# A nanobody against F420H2 dehydrogenase

The target was this sequence from a Methanosarcinaceae F420H2 dehydrogenase: MADCDLCGIALPTLVPVKVYKPKYAHSYPQGMWQGLCELCVSAAIRTKEEQTRTGSCGTAGTCQLCSSIERLYGVHISRPSFSQGEEKDTVYLCSRCLNSISDAKGEWDRDKAEHSHEHITRGHTVH

The starting nanobody was: QVQLVESGGGLVQAGGSLRLSCAASGSTLGIHIKGWYRQAPGKERELVAAITRSGTTNYADSVKGRFTISRDNAKNTVYLQMNSLKPEDTAVYYCNFERAYSGPSGVEAISYWGKGTPVTVSS

Structure prediction before any mutation:
């Protein structure tokens, strides 16, 4: 069980996302792997699609995933809440992190599809 | 297990071009990032370029505008087009494939490396 790096929900399986972090760029020039739940991934993709459609410039600040000072876009998430089961929140992410999450979703879906095809093919070839 | 085989290296004069290829054999299920690193004698290995399955790229500053990474997902192959080569590009070039998976303590990664292909740029 590991926590989603945006909402904090503990899950047995998280979507792998590679996040470029300027503070660690010497040791991790391609970025560092983090884990996000599918709901936070979907929320980030909705924000990326809105940004693409509207061309909005975002708001300057510190990205809540990579800690870069960038133009940020609001991602609407749900957090676990002790008193209410869940609580709505907004996290602010930069375009690079939104792009990384979108790429990660694509890879996640391909992996599921390839795994399903492998099982079907294996079943047909095993006598 | 994944085995990576680089090709396309060699000797070239400054200002010239080379195209490196890296072909994978074995299961590439779950490979998220493909890239090229290089190591010159007496120096540490450095990232040159990386590309995701969806086509998002990342380049070292020293090669931007001169090198282009691309991939062919159907052939499990990644390419590095190297233009305007300089003597300082002389190195052994290594192909790298990286996969990530969700493990008990969170996301973990595995890297696969080729044997390397030497590139020499003469002045």
């Amino acid at each position: 069980m590991a926590d989603c790096d945006l909402c904090g929900i503990a899950l047995p399986t998280l979507v792998p996302v590679k996040v470029y972090k300027p503070k660690y760029a010497h040791s991790y020039p391609q970025g560092m792997w983090q884990g996000l739940c599918e709901l936070c991934v979907s929320a980030a993709i909705r924000t990326k699609e809105e940004q693409t459609r509207t061309g909005s410039c975002g708001t300057a600040g510190t990205c809540q995933l990579c800690s870069s000072i960038e133009r940020l876009y609001g991602v609407h998430i749900s957090r676990p809440s002790f008193s209410q089961g869940e609580e709505k929140d907004t996290v602010y992410l930069c375009s690079r992190c939104l792009n990384s999450i979108s790429d990660a979703k694509g890879e996640w879906d391909r992996d599921k599809a390839e795994h399903s095809h492998e099982h079907i093919t294996r079943g047909h070839t095993v006598h | 297990q994944v085995q990576l085989v680089e090709s396309g290296g060699g000797l070239v004069q400054a200002g010239g071009s080379l195209r490196l290829s890296c072909a994978a054999s074995g299961s590439t299920l779950g490979i998220h990032i493909k890239g090229w690193y290089r190591q010159a004698p007496g120096k540490e290995r450095e990232l040159v370029a990386a590309i995701t399955r969806s086509g998002t790229t990342n380049y070292a500053d020293s090669v931007k505008g001169r090198f282009t990474i691309s991939r062919d997902n159907a052939k499990n192959t990644v390419y590095l087009q190297m233009n305007s080569l300089k003597p300082e590009d002389t190195a052994v070039y290594y192909c790298n494939f990286e996969r990530a998976y969700s493990g008990p303590s969170g996301v973990e990664a595995i890297s696969y490396w080729g044997k390397g292909t030497p590139v020499t740029v003469s002045s």

Numbering runs sequentially along each chain, without an antibody scheme. All structures and binding effects here were computed, not measured in a laboratory.

The site had a largely acidic helical face, carrying target Asp103, Glu107, Asp111 and Glu114 alongside Arg110, and a strand surface around target Pro16, Lys18 and Trp33. The nanobody's CDR2 lay against the helical face, CDR3 covered the strands and a neighbouring loop, and CDR1 reached both regions. Each design added mutations to the working design, the best nanobody up to that point.

## The helical face and the Thr13 loop

The H32Y+S54N variant was predicted to bind less strongly than the starting nanobody. Binder His32 had rested against target Trp33 and Glu107, whereas tyrosine found no stable contact. Binder Ser54 had hydrogen-bonded to target Asp103, which asparagine only brushed. The backbone hydrogen bond from binder Gly30 to target Asp111 also went, as did the packing of binder Ile33 on target Lys18, suggesting that CDR1 had been unsettled.

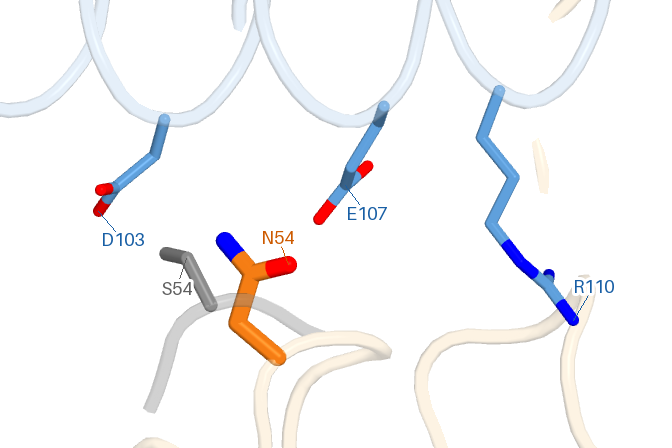
S54N is shown near target Asp103, Glu107 and Arg110, with the old side chain gray, the new one orange and target residues blue. Dashes in these pictures mark polar contacts in a single prediction; the text counts only contacts that most of the models share.

Following T56R+S102N, the nanobody was predicted to bind more strongly, and this became the working design. In CDR2, threonine's hydrogen bond to target Asp103 gave way to an arginine that lay against the aspartate and formed a salt bridge. In CDR3, Asn102 did what serine had done, packing on target Thr13 and hydrogen-bonding to the backbone of target Leu14. The charge pair was the more visible change, but neither mutation was tested alone.

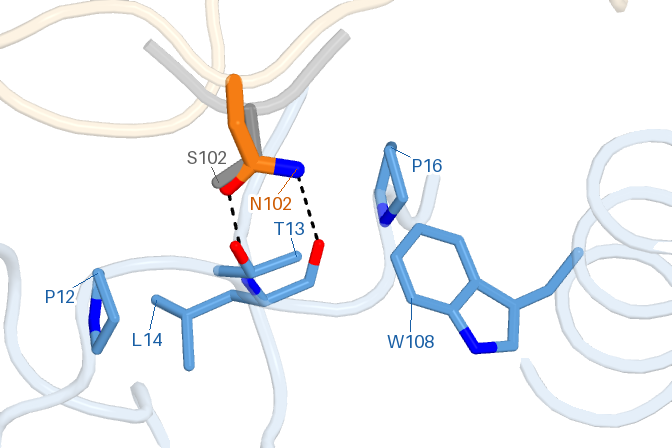
S102N is shown beside target Pro12, Thr13, Leu14 and Pro16.

## The strands around Trp33

Where N102Q+A109K was made, predicted affinity fell sharply. The complex could not be modelled reliably, so there were no new contacts to read. Glutamine may have been too long for the bond that binder Asn102 made to the target Leu14 backbone. Lysine put a long, charged side chain where binder Ala109 had sat against target Trp33.

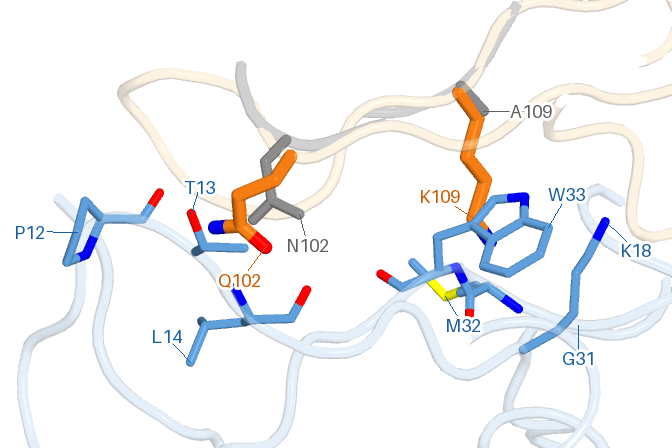
N102Q+A109K is laid onto the earlier pose, near target Thr13, Leu14, Lys18 and Trp33.

The H32G+I33T variant, set against the working design, was a stronger predicted binder and took its place. Glycine gave up histidine's packing on target Trp33, Asp103 and Glu107, keeping only a glancing contact with the tryptophan. Threonine hydrogen-bonded to target Lys18, where isoleucine had simply packed. Meanwhile binder Ile31 settled onto target Pro16, Trp33 and Glu107. Removing the histidine may have let CDR1 reseat itself and bring that hydrophobic side chain into play.

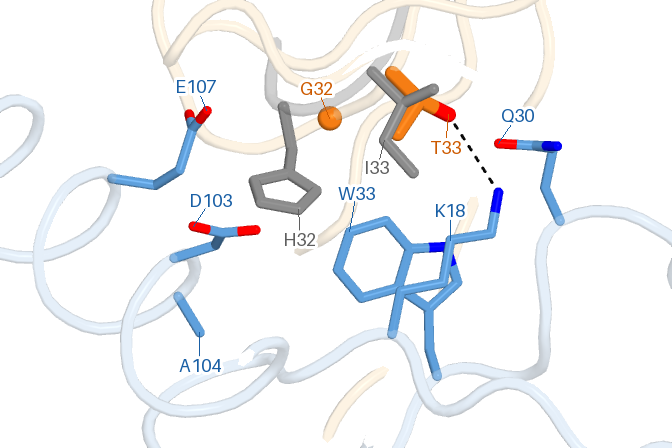
H32G+I33T is shown among target Lys18, Trp33, Asp103 and Glu107.

## The acidic helix and the CDR3 footprint

The R53F+A100D variant was expected to bind far less strongly, and its placement on the target was uncertain. Binder Arg53 had made a salt bridge to target Glu114 and a backbone hydrogen bond to target Glu107, despite lying near the like charge of target Arg110. Phenylalanine could not replace that salt bridge. Aspartate brought a charge to where binder Ala100 had packed on target Pro16 and Trp33, which was likely costly too.

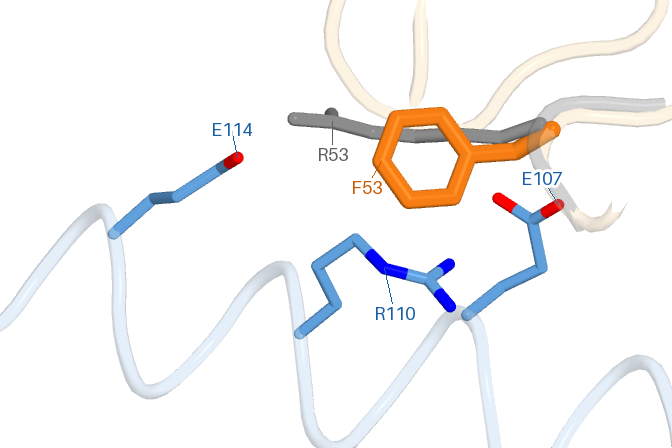
R53F is laid onto the earlier pose, beside target Glu107, Arg110 and Glu114.

Following G30R+S54N, the modelled nanobody bound more weakly. Binder Arg30 traded glycine's backbone hydrogen bond to target Asp111 for a salt bridge with target Glu114. Binder Asn54 bonded to target Asp103 and Arg110, replacing serine's backbone bond to target Glu107. However, binder Ile31 came away from target Pro16, Trp33 and Trp108, and the new polar contacts apparently did not make up for the lost packing.

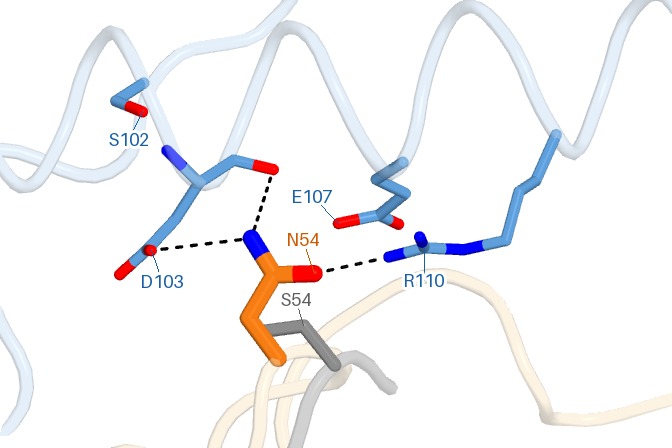
S54N is shown with target Ser102, Asp103, Glu107 and Arg110.

Where K34R+S105R was made, predicted affinity climbed, and both arginines entered the working design. Binder position 34 had no persistent target contact before or after, and position 105 only grazed target Ala2 in either form. Binder Thr33 even lost its hydrogen bond to target Lys18. The contacts did not explain this gain.

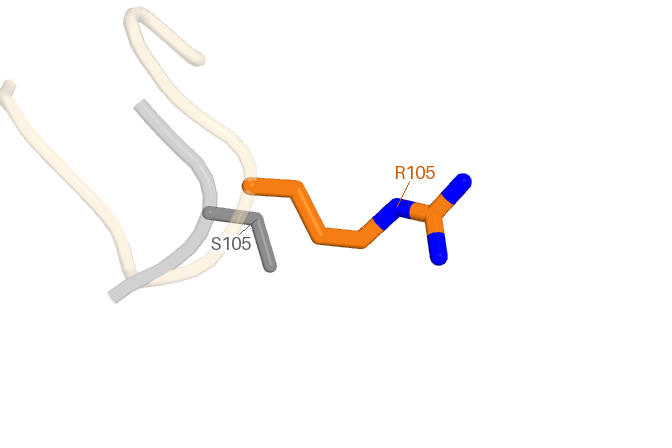
S105R is shown, with no target residue close enough to be drawn.

The A100F+V107F variant, set against the working design, was predicted to be a much weaker binder, with no dependable binding mode. Binder Ala100 had fitted against target Pro16 and Trp33, and binder Val107 against target Pro16, Gln34 and Gly35. Phenylalanine kept the hydrophobic character, but the added rings were probably too bulky for this closely packed surface.

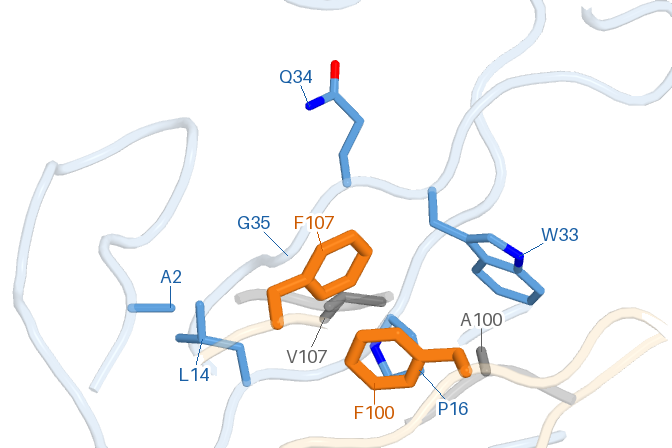
A100F+V107F is shown around target Pro16, Trp33, Gln34 and Gly35.

The R56N+P104F variant was computed to bind about as strongly as the working design, which stayed unchanged. Binder Asn56 gave up the salt bridge to target Asp103 and only skimmed that residue and target Glu107. Binder Phe104, like the proline, hardly reached target Met1. Either the salt bridge mattered less than it first appeared, or phenylalanine compensated in a way the contacts did not reveal.

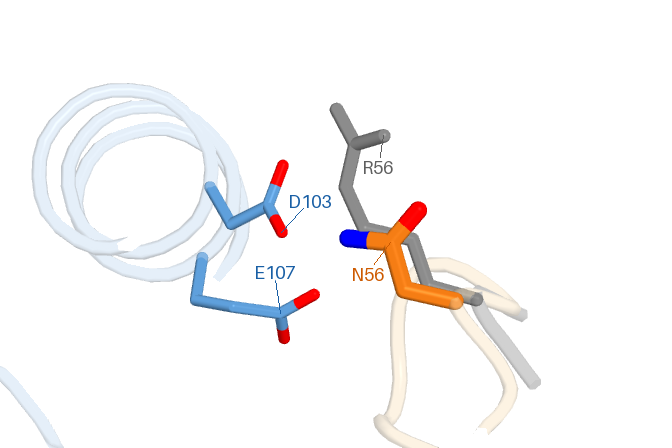
R56N is shown next to target Asp103 and Glu107.

## Around Glu107, Lys18 and Pro16

Following S54D+A109I, the nanobody was expected to bind far more weakly, and no trustworthy complex emerged. Binder Ser54 had been hydrogen-bonding to target Glu107 through both backbone and side chain, and aspartate would face a like charge there. Isoleucine, replacing binder Ala109, may have crowded target Trp33.

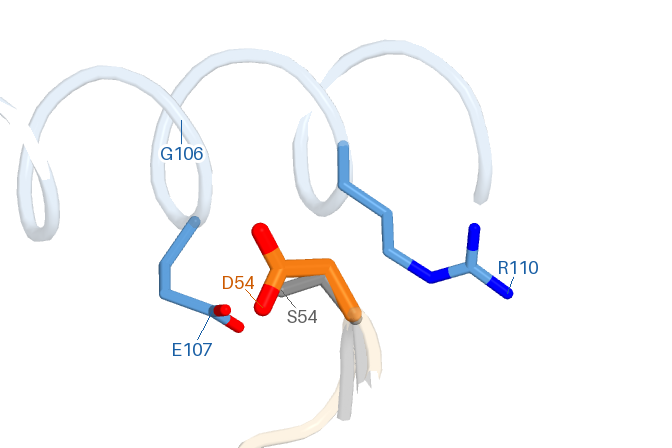
S54D is laid onto the earlier pose, near target Gly106, Glu107 and Arg110.

Where G32R+E98Y was made, computed affinity dropped steeply, leaving the binding geometry unresolved. Binder Glu98 had formed a salt bridge with target Lys18 while hydrogen-bonding to and packing on target Trp33, and tyrosine removed its charge. Arginine returned bulk to binder position 32, where glycine had scarcely met target Trp33. Together with the earlier tyrosine at 32, this suggested that the position preferred to stay small.

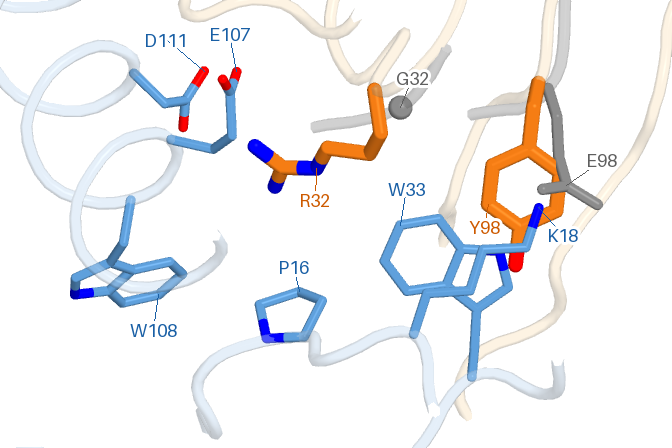
G32R+E98Y is laid onto the earlier pose, among target Lys18, Trp33, Glu107 and Asp111.

The A100I+V107N variant, compared with the working design, was a far weaker binder in the prediction and could not be placed with confidence. Isoleucine enlarged binder Ala100 against target Pro16 and Trp33. Asparagine was close to valine in size, but put a polar amide where binder Val107 had packed on target Pro16, Gln34 and Gly35. Either could have spoiled the fit.

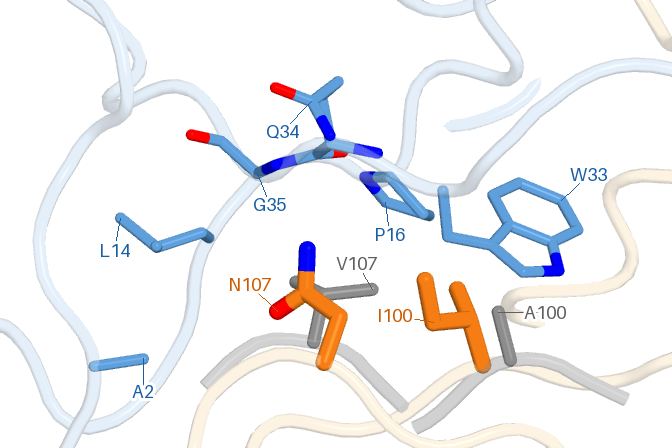
A100I+V107N is shown with target Pro16, Trp33, Gln34 and Gly35.

The E98V+V107Y variant was predicted to bind much less strongly, again without a reliable model. Valine at binder position 98 could supply neither the salt bridge to target Lys18 nor the side-chain hydrogen bond to target Trp33. Tyrosine at binder position 107, like phenylalanine before it, likely overfilled the space beside target Pro16.

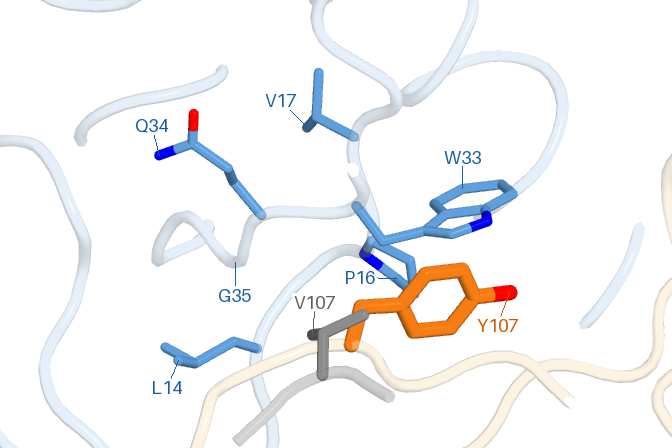
V107Y is laid onto the earlier pose, against target Pro16, Trp33, Gln34 and Gly35.

## CDR2 along the helix

Following S54G+A109D, predicted binding was far weaker, and the nanobody shifted on the target. Neither new residue held a contact, so binder position 54 lost its bonds to target Glu107 and position 109 its packing on target Trp33. Binder Gly30, Thr52 and Arg53 also lost contacts with target Asp111, Glu107 and Glu114, respectively. Removing the serine hydroxyl, placing a carboxylate against the tryptophan, or both, may have dislodged it.

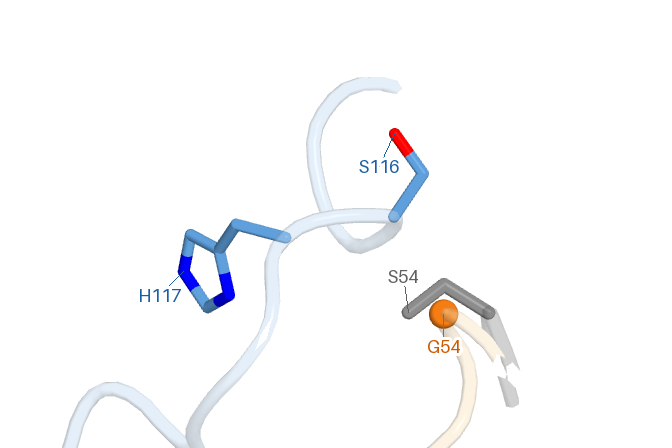
S54G is shown with the old binder laid onto the new pose, near target Ser116 and His117.

Where R53S+P104S was made, modelled affinity slipped. Binder Ser53 escaped the like charge of target Arg110 but lost the salt bridge and packing with target Glu114. Binder Gly30 also released target Asp111, and binder Ser54 released target Glu107. Binder position 104 remained marginal at target Met1, so losing the arginine seemed the likelier cause.

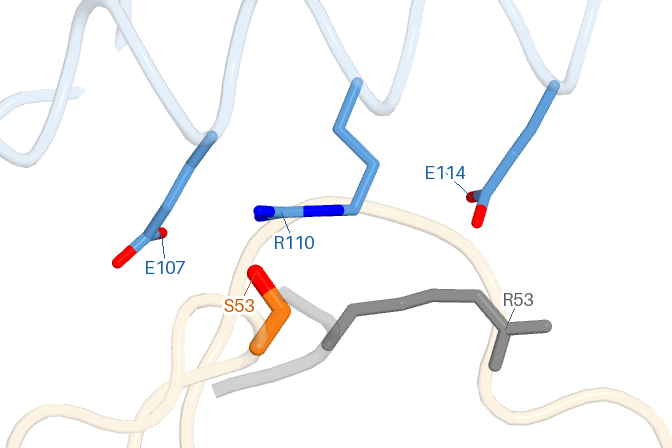
R53S is shown beside target Glu107, Arg110 and Glu114.

## What the target wants

The best design carried H32G+I33T+K34R+T56R+S102N+S105R. It had a confidently modelled interface and was predicted to bind far more strongly than the starting nanobody.

Its sequence was: QVQLVESGGGLVQAGGSLRLSCAASGSTLGIGTRGWYRQAPGKERELVAAITRSGRTNYADSVKGRFTISRDNAKNTVYLQMNSLKPEDTAVYYCNFERAYNGPRGVEAISYWGKGTPVTVSS

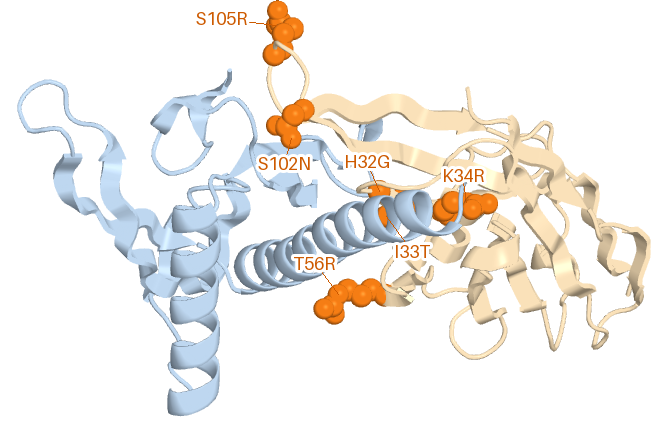
The whole final complex is shown with the target pale blue, the binder pale orange and the side chains that differ from the start as orange spheres.

Because mutations came in pairs, preferences at single positions remain inferences. On the strands, the predictions favor compact, nonpolar binder residues: Ala100, Val107 and Ala109 over target Pro16 and Trp33. They also favor an acidic binder Glu98 facing target Lys18, and a short polar residue at binder position 102 for the target Leu14 backbone.

Along the helix, they favor binder Arg53 paired with target Glu114, and the hydroxyls of binder Thr52 and Ser54 at target Glu107. Binder Arg56 suits target Asp103 but may be dispensable. In CDR1, they favor glycines at 30 and 32, flanking a well-packed Ile31. Binder Tyr37 and Leu47 met target Gln30 but were never varied, and the favored arginines at binder positions 34 and 105 had no evident interface role.

The predictions argue against bulk at binder position 32, larger or polar residues at 100, 107 and 109, and replacing Arg53, Ser54 or Glu98.